Researcher: The target is glutaredoxin from Mesangiospermae: MGSFLSSTKKIKQGKDMAIEKTKKLSTAAPVVVFSKTYCGYSKRVKQLLTQLGASFKVVELDEQTDIQGALAEWTSQSTVPNVFIGGKHIGGCDTVMDKHQRGVLLPLLTDAGALANSSA

The starting minibinder is: SEEAEEDAFRIYRLLIQLADIMLRFLEEPVSPEEIRRMKETVDRMAREVRERAARRDDPKLRKVAEAFLELYREFDRKVREKLAQ

Predicted complex (target, then binder):
């Protein structure tokens, strides 16, 4: 009886710890891309950021179900890529590409300090 | 890019959902009708866990499936106790 409730609370505690870890990761760089190594959409976002000269950190989620679950719970987005700019949740591949097409991605990257040579 | 990672992630999500149901079940008053609905939901989750875990012999998949099924057995026992009252 007591171990049953304790086991249930331990699972919930582990989820809460994963959420806190994930929040810290999301602010670890001007741009953070949560990704999987085999994901084509994640690759497209990395390629765009590279082409724009952005500084970004990649967190690969391969076999990291706790962080993947934390992102789904915290951001309401269960898919990769899951992109943060300036500590703010931007979204997935379609959102990033749309912001780029509309001309608002570069200002976001600049404001986050992701473009070291933006004054040139 | 492995189907095993997708199955393990899905089972992990189901484990968290079961833990949420368990805490509500243990800490709040629930009617017998609500208990039966919870049991139907959890039984469907358990069938999905068993199905996904049977797809391949993967240690991480087995570990998360065993965690779910351990909690599931406790849920099922507690449901029987409450409905027998």
């Amino acid at each position: 009886m007591g171990s049953f409730l304790s086991s249930t609370k331990k699972i919930k505690q582990g989820k809460d710890m994963a959420i806190e870890k994930t929040k810290k990761l999301s602010t670890a760089a001007p741009v953070v891309v949560f990704s999987k190594t085999y994901c084509g959409y994640s690759k497209r976002v990395k390629q765009l950021l590279t082409q724009l000269g952005a500084s970004f950190k990649v967190v690969e989620l391969d076999e990291q179900t706790d962080i993947q679950g934390a992102l789904a719970e915290w951001t309401s987005q269960s898919t990769v890529p899951n992109v943060f700019i300036g500590g703010k949740h931007i979204g997935g591949c379609d959102t990033v590409m749309d912001k780029h097409q509309r001309g608002v991605l570069l200002p976001l990257l600049t404001d986050a300090g992701a473009l070291a040579n933006s004054s040139a | 890019s492995e189907e095993a990672e997708e199955d393990a992630f899905r089972i992990y999500r189901l484990l968290i959902q079961l833990a949420d149901i368990m805490l509500r079940f243990l800490e709040e008053p629930v009617s017998p009708e609500e208990i039966r609905r919870m049991k139907e939901t959890v039984d469907r989750m358990a069938r999905e866990v068993r199905e996904r875990a049977a797809r391949r012999d993967d240690p991480k998949l087995r570990k998360v499936a065993e965690a779910f099924l351990e909690l599931y057995r406790e849920f099922d026992r507690k449901v029987r106790e409450k409905l027998a009252q």

Modeller: All structures here are computed, so every effect on binding is a prediction rather than a measurement.

Researcher: The first mutant is Arg77Asn, in binder helix 3, where the arginine has no consistent contact with the target. What happens?

Modeller: The mutation is predicted to be neutral, so the starting sequence remains the working design. The asparagine only grazes target Met1, which suggests that neither side chain contributes much to the interface.

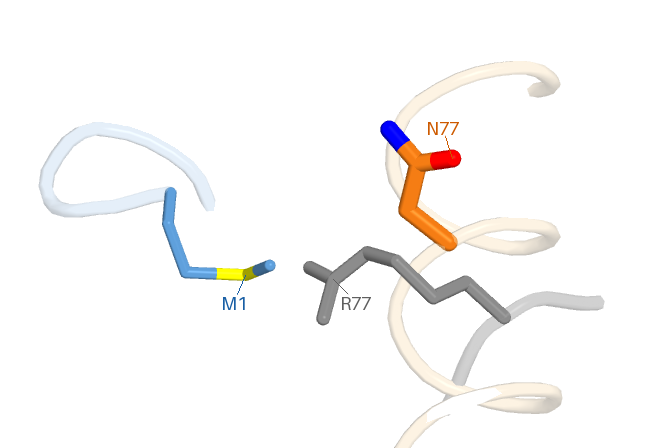
Arg77Asn near target Met1, with the old side chain in gray, the new one in orange and the target in blue. Throughout, dashed lines are the polar contacts of just the one model drawn; the text counts only contacts that most of the models share.

Researcher: Binder Glu5, in helix 1, hydrogen-bonds to target Tyr38 and lies near the target's acidic Asp62 and Glu63. What about Glu5Arg?

Modeller: It underperforms in silico and is dropped. No reliable bound arrangement emerges, so there are no new contacts to interpret. A positive charge seems suited to those acidic neighbours, but arginine may be too bulky for the site.

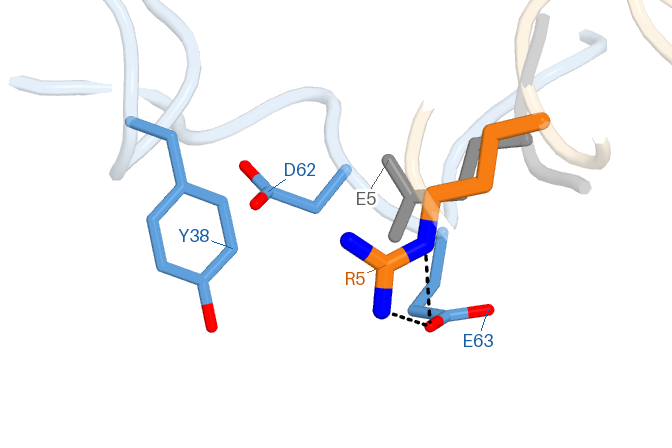
Glu5Arg with target Tyr38, Asp62 and Glu63.

Researcher: And if that same glutamate beside target Tyr38 becomes serine, Glu5Ser?

Modeller: This ranks higher and becomes the working design. Ser5 rests against target Tyr38 and hydrogen-bonds to the target's Lys36 and Asp62 backbone. A small, uncharged side chain probably relieves the repulsion between acidic groups while fitting closely enough to use its hydroxyl.

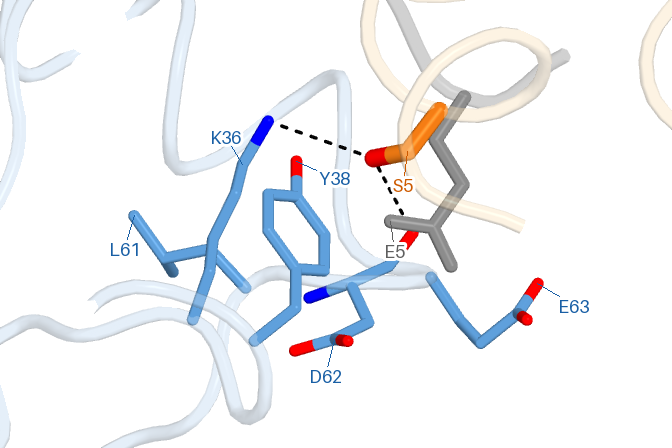
Glu5Ser among target Lys36, Tyr38, Asp62 and Glu63.

Researcher: Further along helix 1, Tyr12 lies against target Thr65 and Asp66. How does Tyr12Asn fare?

Modeller: It is predicted to be strongly deleterious, and the tyrosine stays. The mutant cannot be placed on the target with confidence. Asparagine likely lacks the reach and broad face that let an aromatic ring cover this patch.

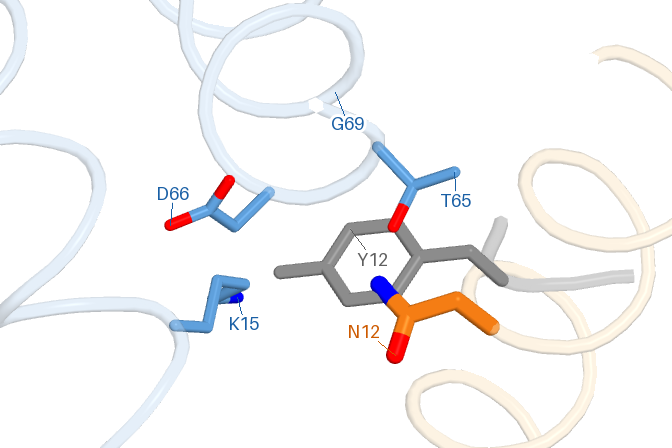
Tyr12Asn with target Lys15, Thr65, Asp66 and Gly69.

Researcher: One helical turn on, binder Ile16 touches target Lys15. What does Ile16Phe do?

Modeller: It ranks far lower, so isoleucine is retained. The modelled complex is too uncertain to describe. Both residues are hydrophobic, so the trouble is probably size or shape, with a rigid ring failing to fit where a compact, branched side chain does.

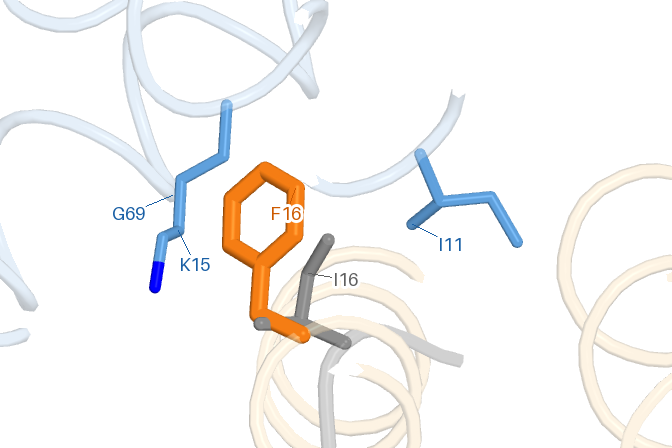
Ile16Phe with target Ile11, Lys15 and Gly69.

Researcher: Phe9, also in helix 1, sits against target Gln68 and Gly69. What is the prediction for Phe9Val?

Modeller: It underperforms in silico and is set aside. Valine still meets target Gln68 but no longer reaches Gly69. Binder Ser5 also trades its hydrogen bond with the target's Asp62 backbone for one with Gln68. Glycine leaves an open patch on a helix, which the larger phenylalanine probably covers better.

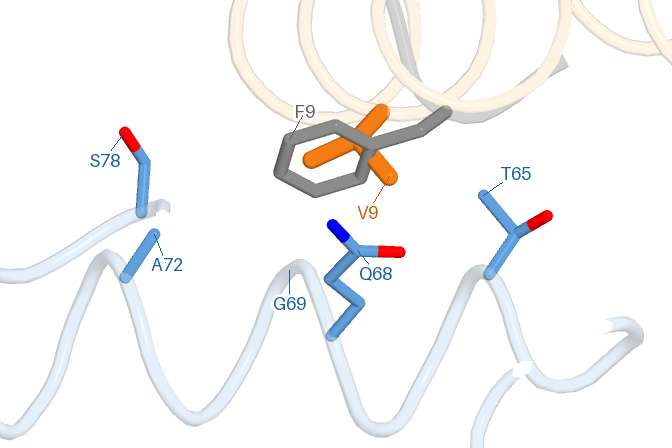
Phe9Val with target Gln68, Gly69, Ala72 and Ser78.

Researcher: In helix 3, Lys60 lies alongside target Glu63 and forms a salt bridge with it. How does Lys60Arg compare?

Modeller: It ranks about level with the working design, which keeps its lysine. Arginine reproduces both the contact and the salt bridge, so the two long, positive side chains appear interchangeable here.

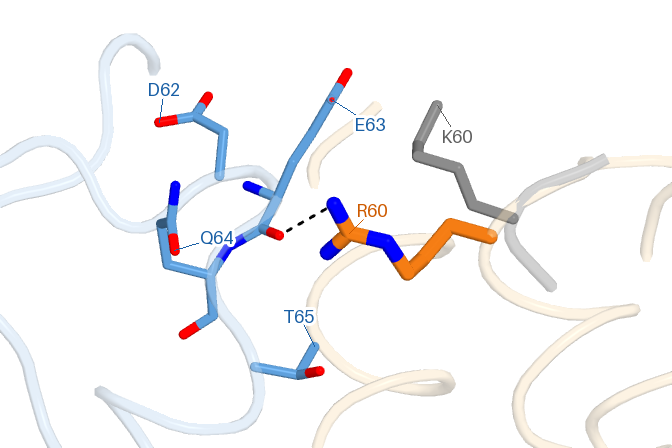
Lys60Arg beside target Asp62, Glu63, Gln64 and Thr65.

Researcher: Binder Ser5 touches target Tyr38 and hydrogen-bonds to Lys36 and the Asp62 backbone. What about Ser5His?

Modeller: That is predicted to be deleterious, so serine stays. The prediction gives no dependable placement for the mutant. Histidine can form hydrogen bonds too, but taken with the arginine result, this suggests that the site has little room for a bulky group.

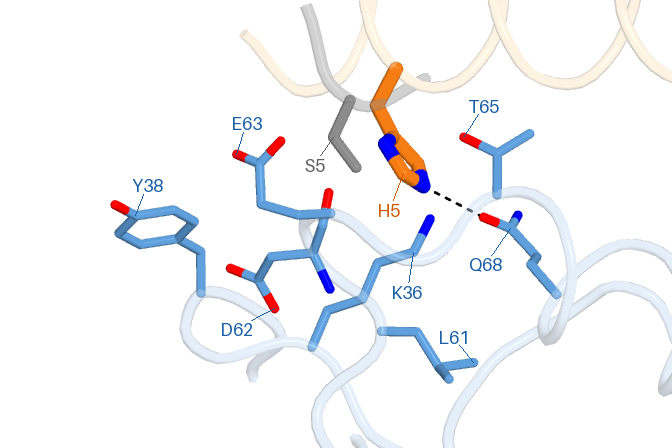
Ser5His among target Lys36, Tyr38, Asp62 and Glu63.

Researcher: Glu74 in helix 3 leans on target Phe4. What comes of Glu74Asp?

Modeller: The predicted effect is neutral, and the working design is unchanged. Aspartate keeps the negative charge and still reaches target Phe4, so glutamate's extra methylene seems to matter little.

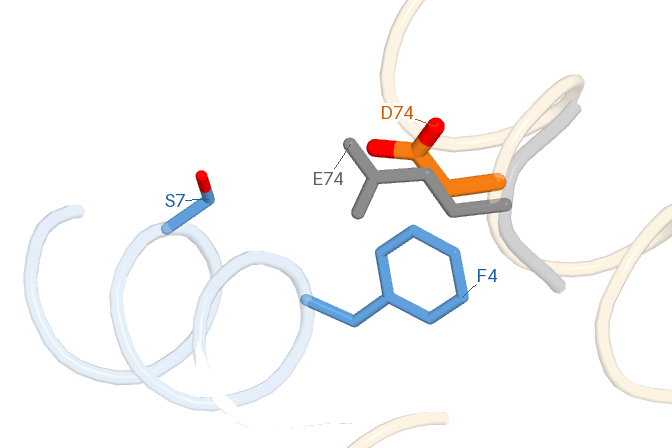
Glu74Asp near target Phe4 and Ser7.

Researcher: Back at binder Tyr12, which covers target Thr65 and Asp66, how does Tyr12Gln rank?

Modeller: Far lower, and it is discarded. No trustworthy complex emerges. Glutamine is longer than asparagine, yet it too falls well short of tyrosine, suggesting that extra reach cannot make up for the missing ring.

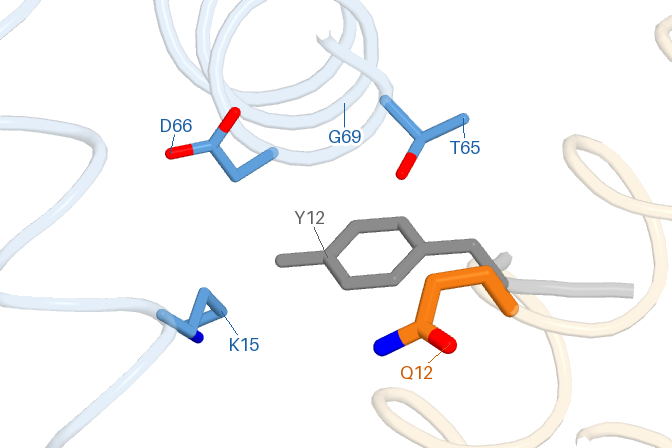
Tyr12Gln with target Lys15, Thr65, Asp66 and Gly69.

Researcher: Near the start of helix 1, Glu2 touches target Tyr38. What happens with Glu2Trp?

Modeller: It is predicted to be neutral and is not carried forward. Tryptophan also meets target Tyr38, and a distant salt bridge appears between binder Glu27 and target Lys9. Pairing two aromatic rings brings no evident advantage, perhaps because this end of the helix is largely exposed.

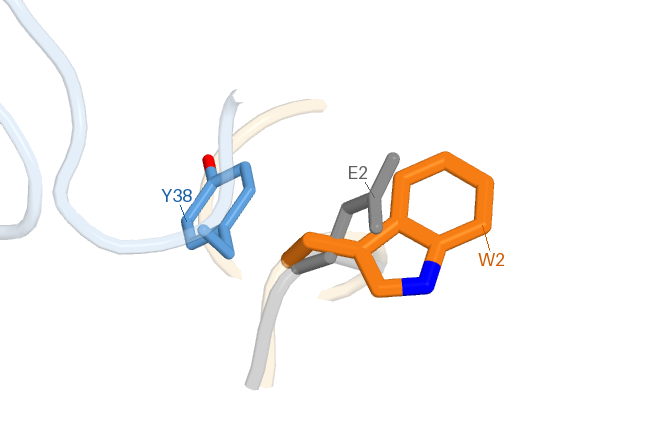
Glu2Trp beside target Tyr38.

Researcher: What about Tyr12Arg, replacing the binder's ring against target Thr65 and Asp66 with a positive side chain?

Modeller: It underperforms badly in silico, so Tyr12 remains. The bound geometry is uncertain, leaving no evidence for a salt bridge to target Asp66. With asparagine, glutamine and arginine all disfavored, the likeliest common cause is the loss of tyrosine's aromatic surface.

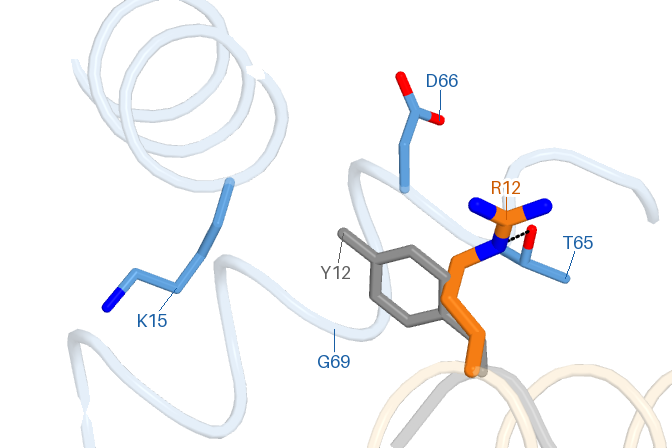
Tyr12Arg with target Lys15, Thr65, Asp66 and Gly69.

Researcher: Glu2Arg reverses the charge of the binder glutamate that touches target Tyr38. How does it do?

Modeller: It ranks about the same, and Glu2 is kept. Arginine maintains the contact with Tyr38, while binder Leu23 and Glu27 pick up contacts with target Lys9. Acidic, aromatic and basic residues perform alike at position 2, so it appears permissive.

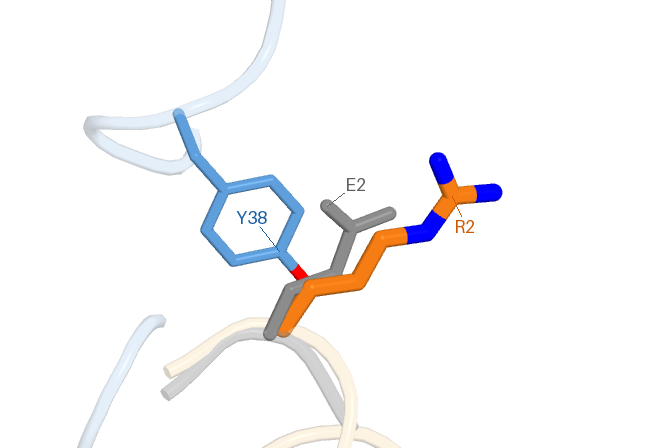
Glu2Arg beside target Tyr38.

Researcher: Val64, in helix 3, makes no lasting contact with the target. What does Val64Phe do?

Modeller: It outperforms the working design in silico and takes its place. Phe64 reaches target Thr65, and binder Phe9 gains a contact with target Ala72. The larger ring probably fills a gap that valine cannot span. Binder Leu23 and Glu27 also engage target Lys9, but they do so in the neutral Glu2Arg mutant too, making that a less likely explanation.

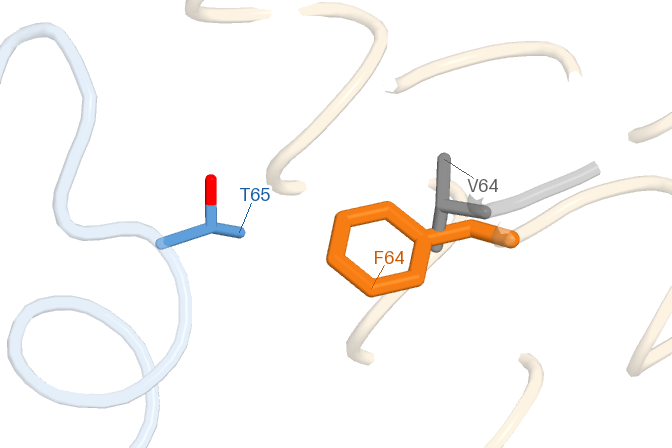
Val64Phe beside target Thr65.

Researcher: Binder Lys60 now has a salt bridge to target Glu63 and a hydrogen bond to its backbone. What about Lys60Asn?

Modeller: It is predicted to be strongly beneficial and joins the working design. Asn60 stays against target Glu63 and hydrogen-bonds to Thr65. The gain comes even though the salt bridge is lost and binder Asp58 now lies near the similarly charged Glu63. Since arginine only matches lysine, a short amide with a well-placed hydrogen bond may suit this spot better than a long, flexible cation.

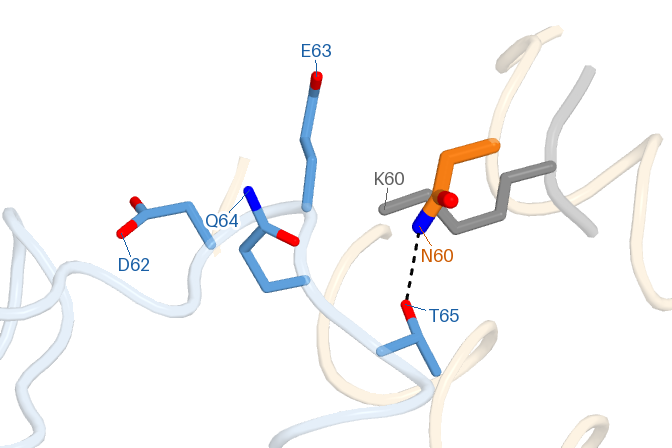
Lys60Asn beside target Asp62, Glu63, Gln64 and Thr65.

Researcher: Met22 in helix 1 contacts target Phe4 and Thr8. How does Met22Ala fare?

Modeller: It ranks higher and is carried forward. Ala22 keeps the contact with target Phe4 but not Thr8, while binder Leu71 and Phe75 now meet Phe4 as well. Trimming the methionine plausibly lets the target's ring settle between binder helices 1 and 3.

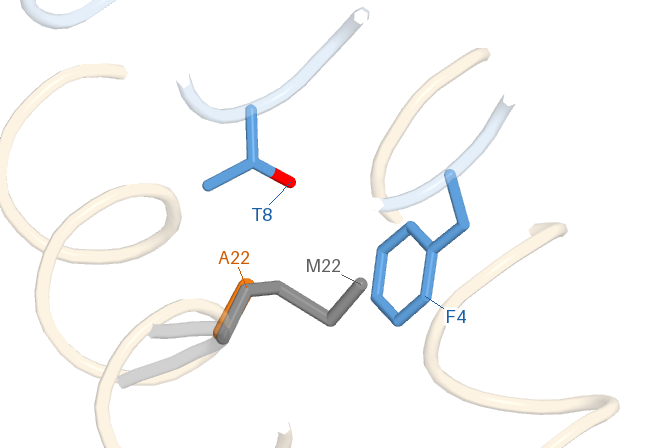
Met22Ala with target Phe4 and Thr8.

Researcher: Returning to binder Ile16, against target Lys15, what is predicted for Ile16Tyr?

Modeller: It ranks far lower, so isoleucine stays. Tyrosine touches target Ile11 and Lys15 and hydrogen-bonds to the Ile11 backbone, so the contacts alone do not explain the drop. Phenylalanine is also strongly disfavored here, which suggests that a large ring is hard to accommodate.

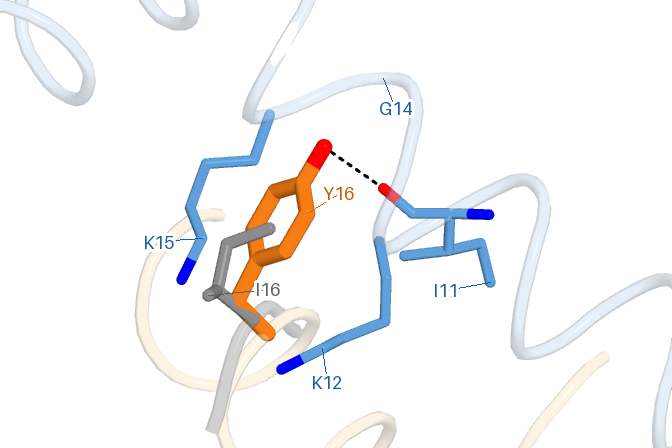
Ile16Tyr with target Ile11, Lys12, Gly14 and Lys15.

Researcher: Arg13 in helix 1 only brushes target Ser78. What about Arg13Met?

Modeller: That is predicted to be neutral and is not adopted. Methionine makes a glancing contact with target Gly69. Elsewhere, binder Phe9 gains a contact with target Gly69, and binder Asn60 loses one with target Glu63. Position 13 seems too peripheral for this swap to matter.

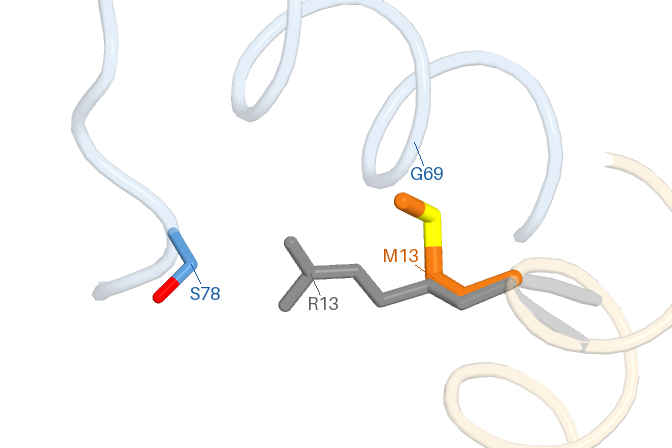
Arg13Met near target Gly69 and Ser78.

Researcher: Ala8, in the same helix, makes slight contact with target Thr65. How does Ala8Gln do?

Modeller: It underperforms in silico, and alanine is retained. Gln8 hydrogen-bonds to target Thr65, but binder Ser5 and Asn60 lose their close contacts with target Tyr38 and Glu63, respectively. The longer side chain may disturb the surrounding fit by more than its hydrogen bond repays.

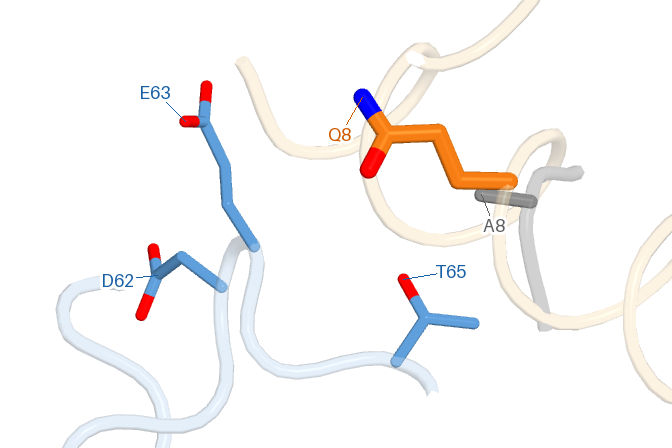
Ala8Gln with target Asp62, Glu63 and Thr65.

Researcher: Which design ranks highest overall?

Modeller: The one carrying Glu5Ser/Met22Ala/Lys60Asn/Val64Phe, which ranks far above the start and has a confidently predicted interface. Its sequence is: SEEASEDAFRIYRLLIQLADIALRFLEEPVSPEEIRRMKETVDRMAREVRERAARRDDPNLRKFAEAFLELYREFDRKVREKLAQ

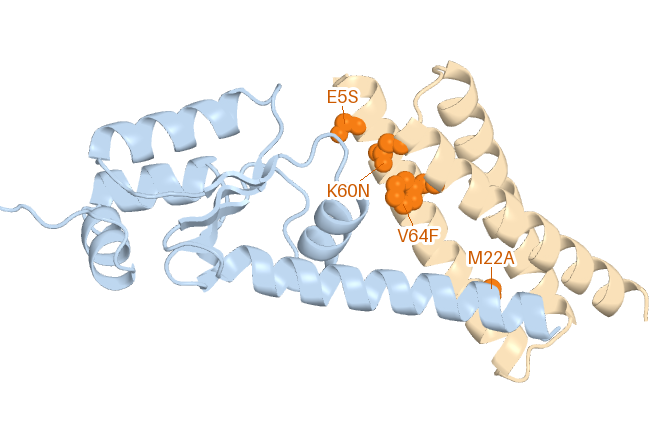
The whole final complex, with the target in pale blue, the binder in pale orange and the side chains that differ from the start as orange spheres.

Researcher: So what does this target want from a binder?

Modeller: Around the target's Thr65 to Gly69 stretch, the predictions favor aromatic side chains at binder positions 9, 12 and 64, with Tyr12 especially sensitive to replacement. Beside the target's acidic Asp62 and Glu63, they favor short, uncharged hydrogen bonders, namely binder Ser5 and Asn60.

Along the target's N-terminal helix, the favored design offers a hydrophobic face. Binder Leu15, Ile16, Ala19 and Leu23 follow that helix, while a small Ala22 appears to leave room for target Phe4 among binder Leu26, Leu71 and Phe75. Binder Glu6, Asp20 and Glu27 add modelled salt bridges to target Lys36, Lys12 and Lys9, respectively, though no mutant isolates their value.

Binder positions 2, 13, 74 and 77 tolerate the substitutions tried. The predictions argue against bulky residues at position 5, glutamine at 8, shrinking Phe9 to valine, polar nonaromatic replacements for Tyr12, and aromatic rings at 16. Overall, they favor matching each side chain to the space available over adding a charge or hydrogen bond at the expense of fit.